Designing an antibody Fv against a pentatricopeptide repeat protein

A tyrosine set in a lysine-rich helix is the landmark of this site, which lies on a pentatricopeptide repeat-containing protein from flowering plants (Mesangiospermae). Nothing here is measured in a lab: the structures are predicted, and each effect is called from a computed assessment of the interface.

Target sequence: MISRLASANQFKAAEELVDRMKNEKCSFTEEIFLSMFRAYGRAHKPNDVLRVFNMMKEYKFEPTEKLYVSVFAILVNESQLKMAKKFFKYMKEMGIPRSTRIINILIKAFCMNEGTMDSALRVFRDA

Starting Fv: VH: QVQLQQSGAELARPGASVKLSCKASGYTFTDYAMQWLKQRPGQGLEWIGAIFLYNGNTKFTQKFKDKATLTADKSSTTAYMQLSSLASEDSAVYYCARDIDYFNGALYWGQGTTLTVSS VL: QAVVTQESALTTSPGETVTLTCRSSTGLDSDDAFANWVQEKPDHLFTGLIGGNDNRMPGVPARFSGSLIGDKAALIITGAQTEDEAIYFCALEDDGSWVFGGGTKLTVL

Co-folded model of the target and the binder:
């Protein structure tokens, strides 16, 4: 149900249902959070993606690699490059492996900003 | 509910050391950073430094690098700040605070610990 | 290390919109720095309001908003209320390090 609400951009209803699931001690799934990230990303709401990511941690759901990569991709796609760089450093500190998907996202961020080629490569190597 | 319970008031002599504590509850201790701040009477806040519990790293304002040491005990979910070579300017209220996340700061605050350094 | 400058005091009236500003000696257009806002009420009651420039914390009233305006960070209180009388600190966060401003005392008369 939460995935359908998020897909229909009914964000308030989806988040209220997540809160009710926490209060009733229902288990959360990766797909619930992925669907919310995608919906907020489509709505051009990167701050809400970050808020939901933090909510997941507050509810003691351990974020999966896929959830980390999804947030990072959305931040880059929404031109939140300052926050994306910060989030990438956080992923490294949390031990998230450098997948092909992450490298492709970095290349995209790099291409979006022609004047930062050396800077983007330096962040990747220093990471 | 996130709660940060700080240790009680301290009285110390110049040249001594003191170790302040901050007991955390209501969240996963190792997922966040713990911030430490200083407030002298009639003055604003100074950031002392932070310990990042998920990797054990620390960062400090330059002024406090040789003054403060930050540690934590994960089993008791308690963060510590040791202040060394105490002087009168170290008399202040000290706060611990937790952010929401490493990259997106919002602070839950402890009640403060008053340190008085006098001869 | 950057120096963060805020107005020392501002006065407003209930219902007015007031803007508190925060300026860095090294500039706020750095790729890595984020502005944060903290409220101090009497008896050392601290509440986080805004993180990441414009991200309102849970439970913070909608009248509080944050933004970047020109070379400054701003905390905007739309329709100030008497309970908003407090000291407001700006803090710049860069890669996990923080620099606090001196705070702005807001009086609501």
């Amino acid at each position: 149900m939460i995935s359908r609400l998020a897909s229909a951009n009914q964000f308030k209803a989806a988040e209220e249902l997540v809160d009710r699931m926490k209060n009733e001690k229902c288990s959360f799934t990766e797909e619930i959070f992925l669907s919310m990230f995608r919906a907020y990303g489509r709505a051009h709401k990167p701050n809400d993606v970050l808020r939901v990511f933090n909510m997941m941690k507050e509810y003691k759901f351990e974020p999966t690699e896929k959830l980390y990569v999804s947030v990072f991709a959305i931040l880059v796609n929404e031109s939140q490059l300052k926050m994306a760089k910060k989030f990438f450093k956080y992923m490294k500190e949390m031990g998230i492996p450098r997948s092909t998907r992450i490298i492709n996202i970095l290349i995209k961020a790099f291409c979006m900003n022609e004047g930062t080629m050396d800077s983007a490569l330096r962040v990747f190597r220093d990471a | 509910q996130v709660q940060l319970q700080q240790s009680g008031a301290e009285l110390a002599r110049p040249g001594a050391s003191v170790k302040l504590s901050c007991k955390a509850s209501g969240y996963t201790f190792t997922d966040y950073a713990m911030q430490w701040l200083k407030q002298r009477p009639g003055q604003g806040l100074e950031w002392i430094g932070a310990i990042f519990l998920y990797n054990g790293n620390t960062k400090f304002t330059q002024k406090f690098k040789d003054k403060a040491t930050l540690t934590a005990d994960k089993s008791s979910t308690t963060a510590y700040m040791q202040l060394s070579s105490l002087a009168s300017e170290d008399s202040a209220v000290y706060y611990c605070a937790r952010d929401i996340d490493y990259f997106n700061g919002a602070l839950y605050w402890g009640q403060g610990t008053t340190l008085t350094v006098s001869s | 290390q950057a120096v963060v400058t805020q107005e020392s005091a501002l006065t407003t009236s209930p219902g007015e919109t007031v803007t508190l500003t925060c300026r860095s000696s090294t500039g706020l257009d750095s790729d890595d720095a984020f502005a944060n806002w903290v409220q101090e009420k009497p008896d050392h009651l601290f509440t986080g309001l805004i993180g990441g420039n414009d991200n309102r914390m849970p439970g913070v009233p909608a009248r509080f908003s944050g933004s970047l305006i020109g070379d400054k960070a701003a905390l905007i209180i739309t329709g100030a209320q008497t309970e908003d009388e407090a000291i407001y600190f700006c803090a710049l966060e860069d890669d996990g390090s923080w620099v606090f401003g001196g705070g702005t005392k807001l009086t609501v008369l």

Antibody residues are marked VH or VL and numbered sequentially along each chain; unmarked residues belong to the target. Each round is compared with the working design, the best one so far.

Round 1. Problem: What is the predicted binding outcome of VL p.Phe34Val? Solution: A reduction. In CDR-L1, VL Phe34 rests against target Lys82, Met83 and Lys86. With valine there, the complex cannot be modelled with confidence. A short, branched side chain probably cannot cover the methionine and lysine stems as the ring does. Phenylalanine stays.

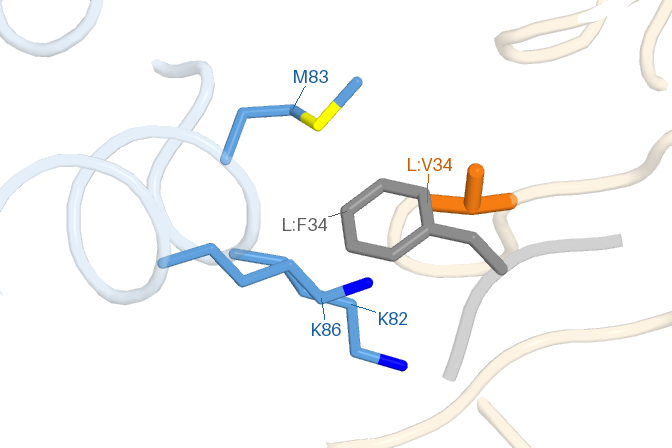
VL p.Phe34Val beside target Lys82, Met83 and Lys86, with the old side chain gray, the new one orange and target residues blue. In every panel, a dashed line is a polar contact in that particular model; a bond that most other predictions lack is treated as absent in the text.

Round 2. Problem: Is VL p.Phe34Glu predicted to improve binding, or is it a liability? Solution: It is a liability. Glutamate might seem a natural partner for target Lys82 and Lys86, but again no reliable placement emerges. Taken with valine, this suggests that the position needs a broad nonpolar surface, which a complementary charge cannot replace.

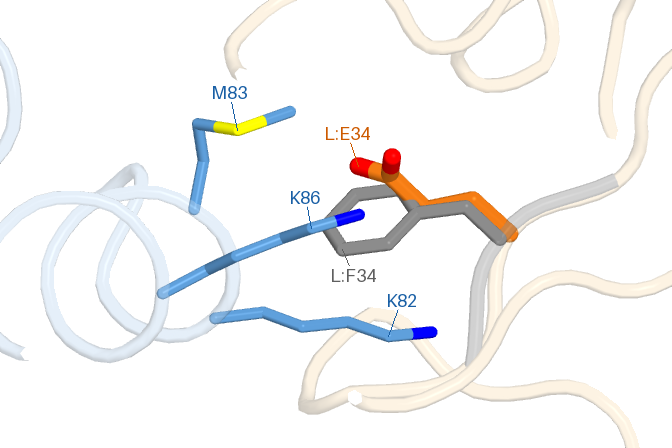
VL p.Phe34Glu laid onto the earlier design's pose, with target Lys82, Met83 and Lys86.

Round 3. Problem: How does VH p.Asn104Ser affect the computed favourability of binding? Solution: It goes down. VH Asn104, in CDR-H3, only grazes target Asn54, yet the serine variant has no dependable pose. So faint a contact does not explain the loss, though the asparagine may help shape its loop. It stays.

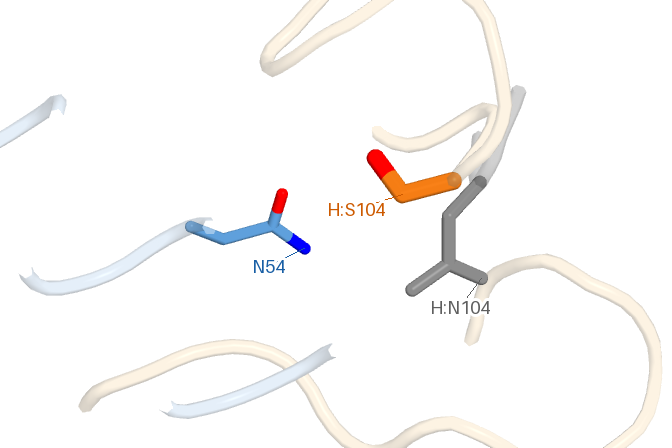
VH p.Asn104Ser near target Asn54.

Round 4. Problem: Is the variant with VH p.Tyr54Arg and VH p.Phe103Tyr predicted to bind more strongly? Solution: Yes, it appears to. In CDR-H2, VH Tyr54 lies against target Glu93 and Met94; arginine keeps the Met94 contact and forms a salt bridge with Glu62. In CDR-H3, VH Phe103 nestles among target Leu50, Phe53, Met83, Lys86, Phe87 and Tyr90. Tyrosine gives up Phe53 and Tyr90 but hydrogen-bonds to Asn54 and, through its own backbone, to Lys86. Nearby, VH Phe52 settles against Tyr90 and Glu93, while VL Asp54 loses its hydrogen bond to Asn47. Both the charge pairing and the added hydroxyl could help, and neither can be credited alone. Both substitutions enter the working design.

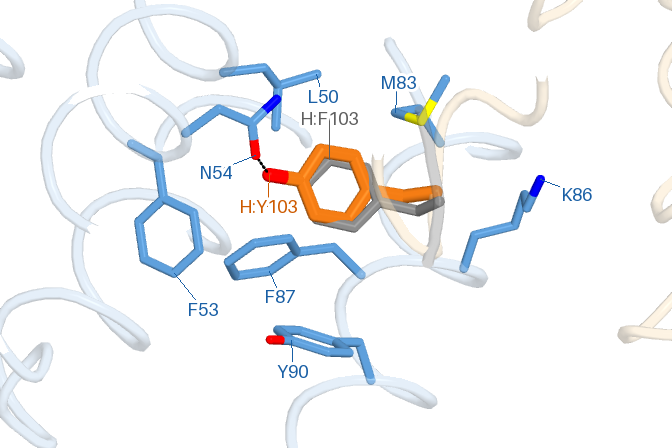
VH p.Phe103Tyr among target Leu50, Phe53, Asn54, Met83, Lys86, Phe87 and Tyr90.

Round 5. Problem: What does VH p.Asp31Asn do to predicted binding? Solution: It improves it. VH Asp31, in CDR-H1, has a backbone hydrogen bond to target Tyr90 but holds its negative charge close to Glu62. Asparagine lies against Glu62 and hydrogen-bonds to the backbone of Lys57 and Phe61. The pose shifts: VH Thr28 bonds to the Lys60 backbone and VH Lys59 pairs with Glu93, while the links from VH Tyr103 to Asn54 and from VL Asp95 to Lys89 drop out. The gain plausibly comes from trading repulsion for a hydrogen-bond donor. The substitution is carried forward.

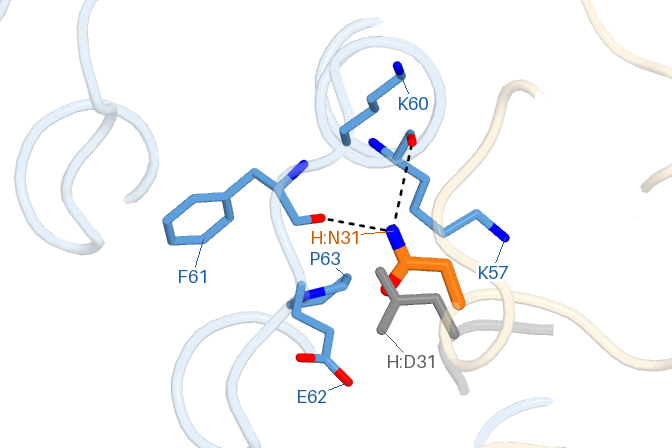
VH p.Asp31Asn, with the old binder laid onto the new pose, beside target Lys57, Lys60, Phe61, Glu62 and Pro63.

Round 6. Problem: In the prediction, does VH p.Tyr27Met help binding or harm it? Solution: It harms it severely. VH Tyr27, in CDR-H1, makes only glancing contact with target Lys60, but the methionine variant cannot be placed with any certainty. That contact does not account for such a fall. An aromatic ring here often braces CDR-H1, and methionine may do so poorly. Tyrosine stays.

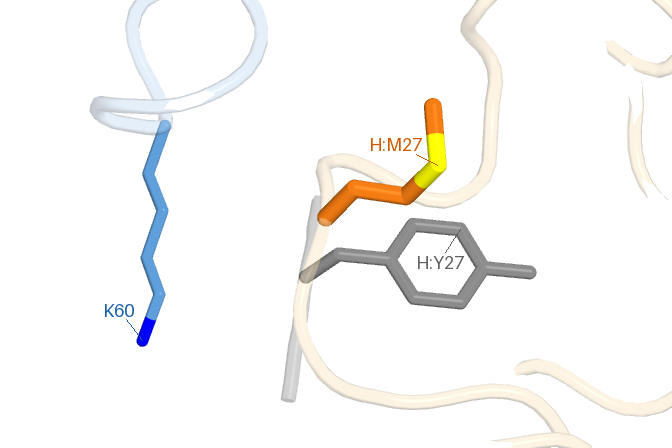
VH p.Tyr27Met laid onto the earlier design's pose, near target Lys60.

Round 7. Problem: How does the modelled favourability of binding respond to VH p.Asn55Ser? Solution: It goes up. VH Asn55, in CDR-H2, merely skims target Glu93, Met94 and Gly95, where a helix ends. Serine hydrogen-bonds to the Glu93 backbone and fits against Met94, and VH Asn57 gains a bond to the Lys92 backbone. A helix end offers free carbonyls, and the smaller side chain may let the loop approach them. Serine joins the working design.

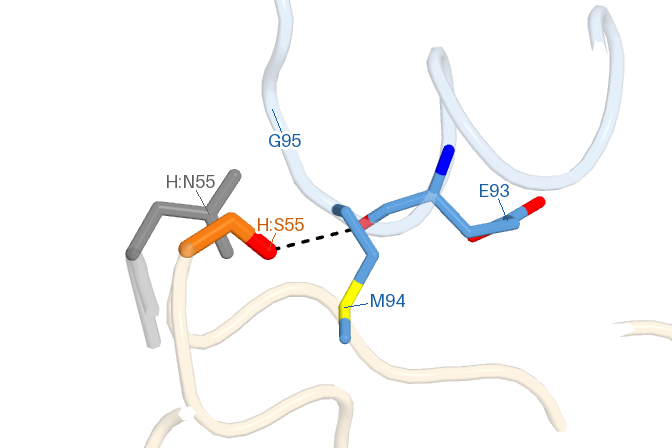
VH p.Asn55Ser beside target Glu93, Met94 and Gly95.

Round 8. Problem: Is the variant with VH p.Asn31Gly and VL p.Ala33Ile predicted to bind more strongly? Solution: No, it appears to bind more weakly. Glycine bonds through its own backbone to target Lys57 and Tyr90, but lacks the amide that reaches the Lys57 and Phe61 backbone. VH Thr28 gains contacts with Lys57, while VH Tyr32 loses its bonds to the backbone of Lys57 and Glu58, and VH Asn57 its bond to that of Lys92. VL position 33, in CDR-L1, has no lasting target contact as either residue. Glycine is thus the likelier cause, though the two are not tested apart. Neither is kept.

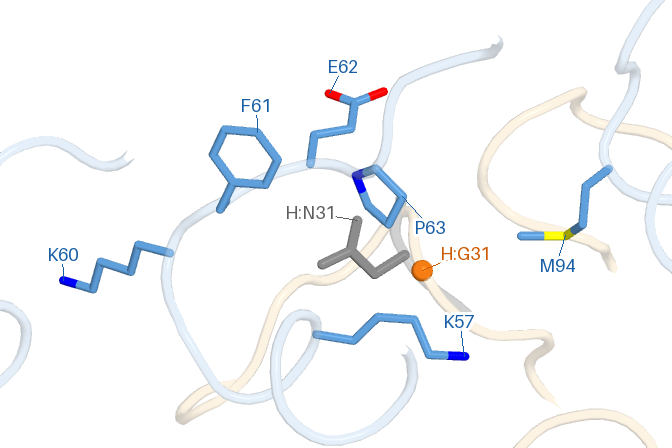
VH p.Asn31Gly with target Lys57, Lys60, Phe61, Glu62, Pro63 and Met94.

Round 9. Problem: What binding outcome is expected from VH p.Asn31Pro? Solution: A large reduction. Proline sits against target Lys57 and Pro63 and makes a backbone hydrogen bond to Tyr90, but it has no donor to offer and restricts the loop. The asparagine's bonds disappear, along with the same VH Tyr32 and VH Asn57 bonds as in round 8. Of the residues tried here, only asparagine has a side-chain donor, which may be why it fares best. It stays.

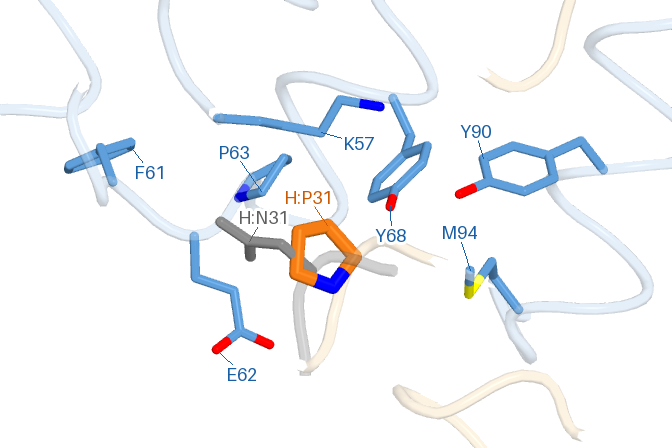
VH p.Asn31Pro with target Lys57, Phe61, Glu62, Pro63, Tyr68, Tyr90 and Met94.

Round 10. Problem: Is VL p.Ser30Gly a predicted asset or a liability for binding? Solution: Neither; it is neutral. In the working design, VL Ser30 of CDR-L1 only brushes target Lys82, and glycine makes no persistent contact. There seems to be little to lose, and the design is unchanged.

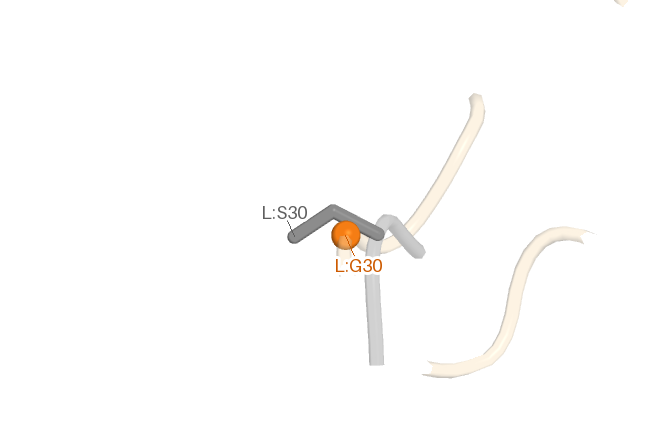
Close-up of VL p.Ser30Gly, with no target residue near enough to be drawn.

Round 11. Problem: How do VH p.Asn57Asp and VH p.Arg98Ile together affect the computed favourability of binding? Solution: It falls sharply. VH Asn57, in CDR-H2, hydrogen-bonds to the backbone of target Lys92 and Glu93; aspartate instead puts a negative charge near Glu93. VH Arg98, in CDR-H3, forms a salt bridge with Glu58; isoleucine has no stable contact. The pose shifts, and although VH Arg54 pairs with Glu62, VH Asn31 and VH Tyr32 lose bonds to the target backbone. Both changes look ill suited to acidic neighbours, but their shares cannot be separated. Neither is kept.

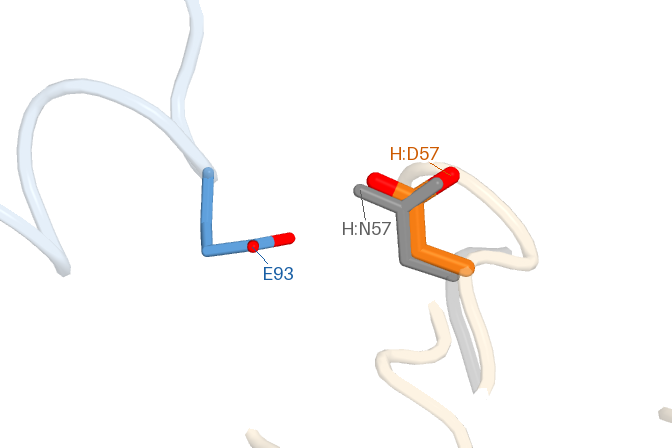
VH p.Asn57Asp, with the old binder laid onto the new pose, beside target Glu93.

Round 12. Problem: Is the VL p.Ser30Ile variant predicted to bind more strongly? Solution: No, it appears comparable. Serine's faint touch on target Lys82 goes, and isoleucine finds no regular partner, though VH Tyr103 picks up contact with Leu50. With glycine and isoleucine both tolerated, this side chain seems to matter little. Serine stays.

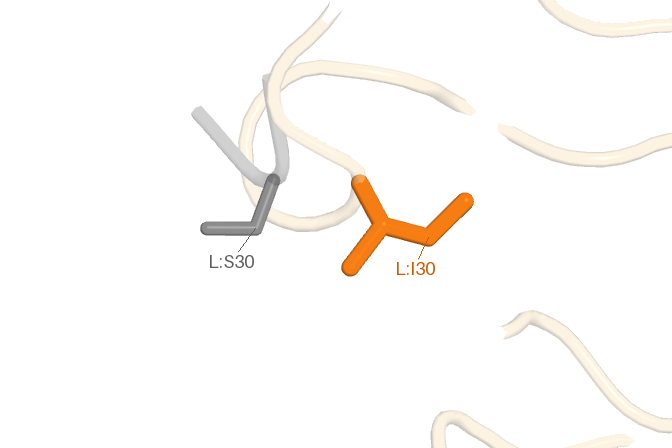
Close-up of VL p.Ser30Ile, with no target residue within drawing range.

Round 13. Problem: What is the modelled binding outcome of VH p.Gly26Asp? Solution: No meaningful shift. Glycine and aspartate alike only skirt target Lys60 from the edge of CDR-H1, and VH Tyr102 loses contact with Leu50. The added charge forms no salt bridge, so being near a lysine is apparently not enough. Glycine stays.

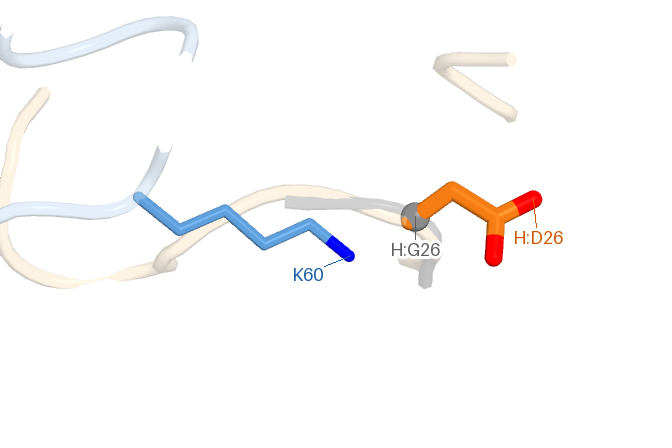
VH p.Gly26Asp near target Lys60.

Round 14. Problem: Are VH p.Asp99Glu and VL p.Glu93Asp together predicted to improve binding or to hinder it? Solution: Neither; the pair is neutral. In CDR-H3, VH Asp99 hardly reaches target Tyr90, whereas the longer glutamate lies against it and forms a hydrogen bond. In CDR-L3, the shorter aspartate keeps the salt bridge that VL Glu93 makes with Lys86. VH Asn31 also gains a backbone bond to Lys57. The added contacts bring no clear benefit, although opposing effects could be cancelling. Neither substitution is kept.

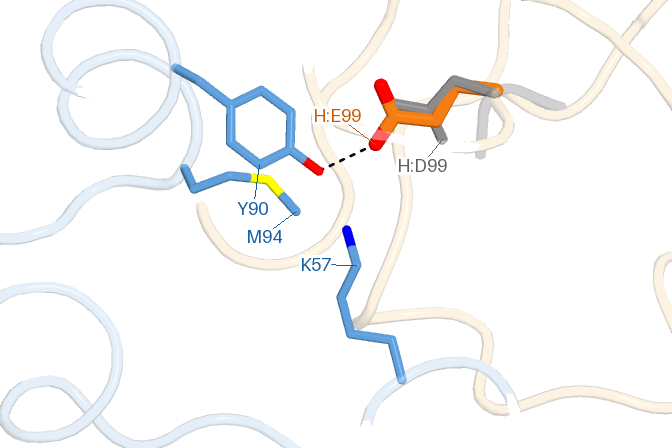
VH p.Asp99Glu with target Lys57, Tyr90 and Met94.

The best design overall comes from round 7 and carries VH p.Asp31Asn, p.Tyr54Arg, p.Asn55Ser and p.Phe103Tyr. It is predicted to bind far better than the starting Fv, with a confidently modelled interface.

Final Fv: VH: QVQLQQSGAELARPGASVKLSCKASGYTFTNYAMQWLKQRPGQGLEWIGAIFLRSGNTKFTQKFKDKATLTADKSSTTAYMQLSSLASEDSAVYYCARDIDYYNGALYWGQGTTLTVSS VL: QAVVTQESALTTSPGETVTLTCRSSTGLDSDDAFANWVQEKPDHLFTGLIGGNDNRMPGVPARFSGSLIGDKAALIITGAQTEDEAIYFCALEDDGSWVFGGGTKLTVL

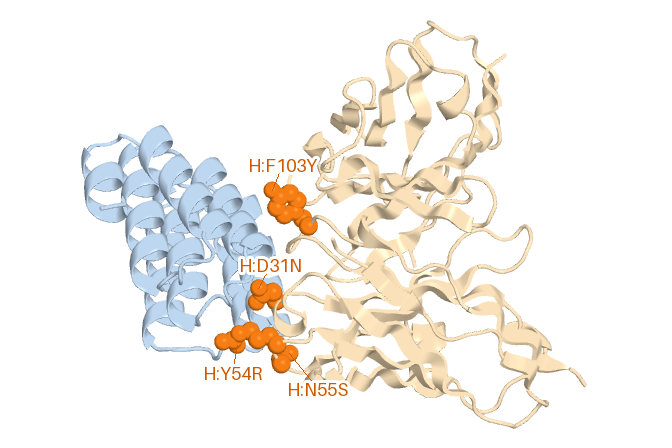
The whole final complex, with the target pale blue, the binder pale orange and side chains that differ from the start as orange spheres.

What does this target want? The predictions favor aromatic cover for its nonpolar patch. In the final model, VH Tyr102 spans Leu50, Met83, Lys86, Phe87 and Tyr90, VH Tyr103 meets Met83, VL Phe34 covers Met83 and Lys86, and VH Phe52 lies over Tyr90, Glu93 and Met94. Of these, only VL Phe34 is tested alone.

They also favor neutral hydrogen-bond donors facing exposed target backbone: VH Asn31 and VH Tyr32 around Lys57 to Phe61, and VH Ser55 and VH Asn57 at Lys92 and Glu93. VH Arg54 adds a bond to the Met94 backbone. Charges are complementary, with VH Arg98 and VH Lys59 meeting Glu58 and Glu93, and VL Asp31, Asp32, Glu93 and Asp95 meeting target Lys82, Lys85, Lys86 and Lys89 respectively.

The predictions argue against acidic side chains beside target Glu62 and probably Glu93, against proline and probably glycine at VH position 31, and against giving up the ring of VL Phe34. They favor keeping VH Tyr27 and VH Asn104 despite their scant contact, while VL position 30 and VH position 26 tolerate the changes tried.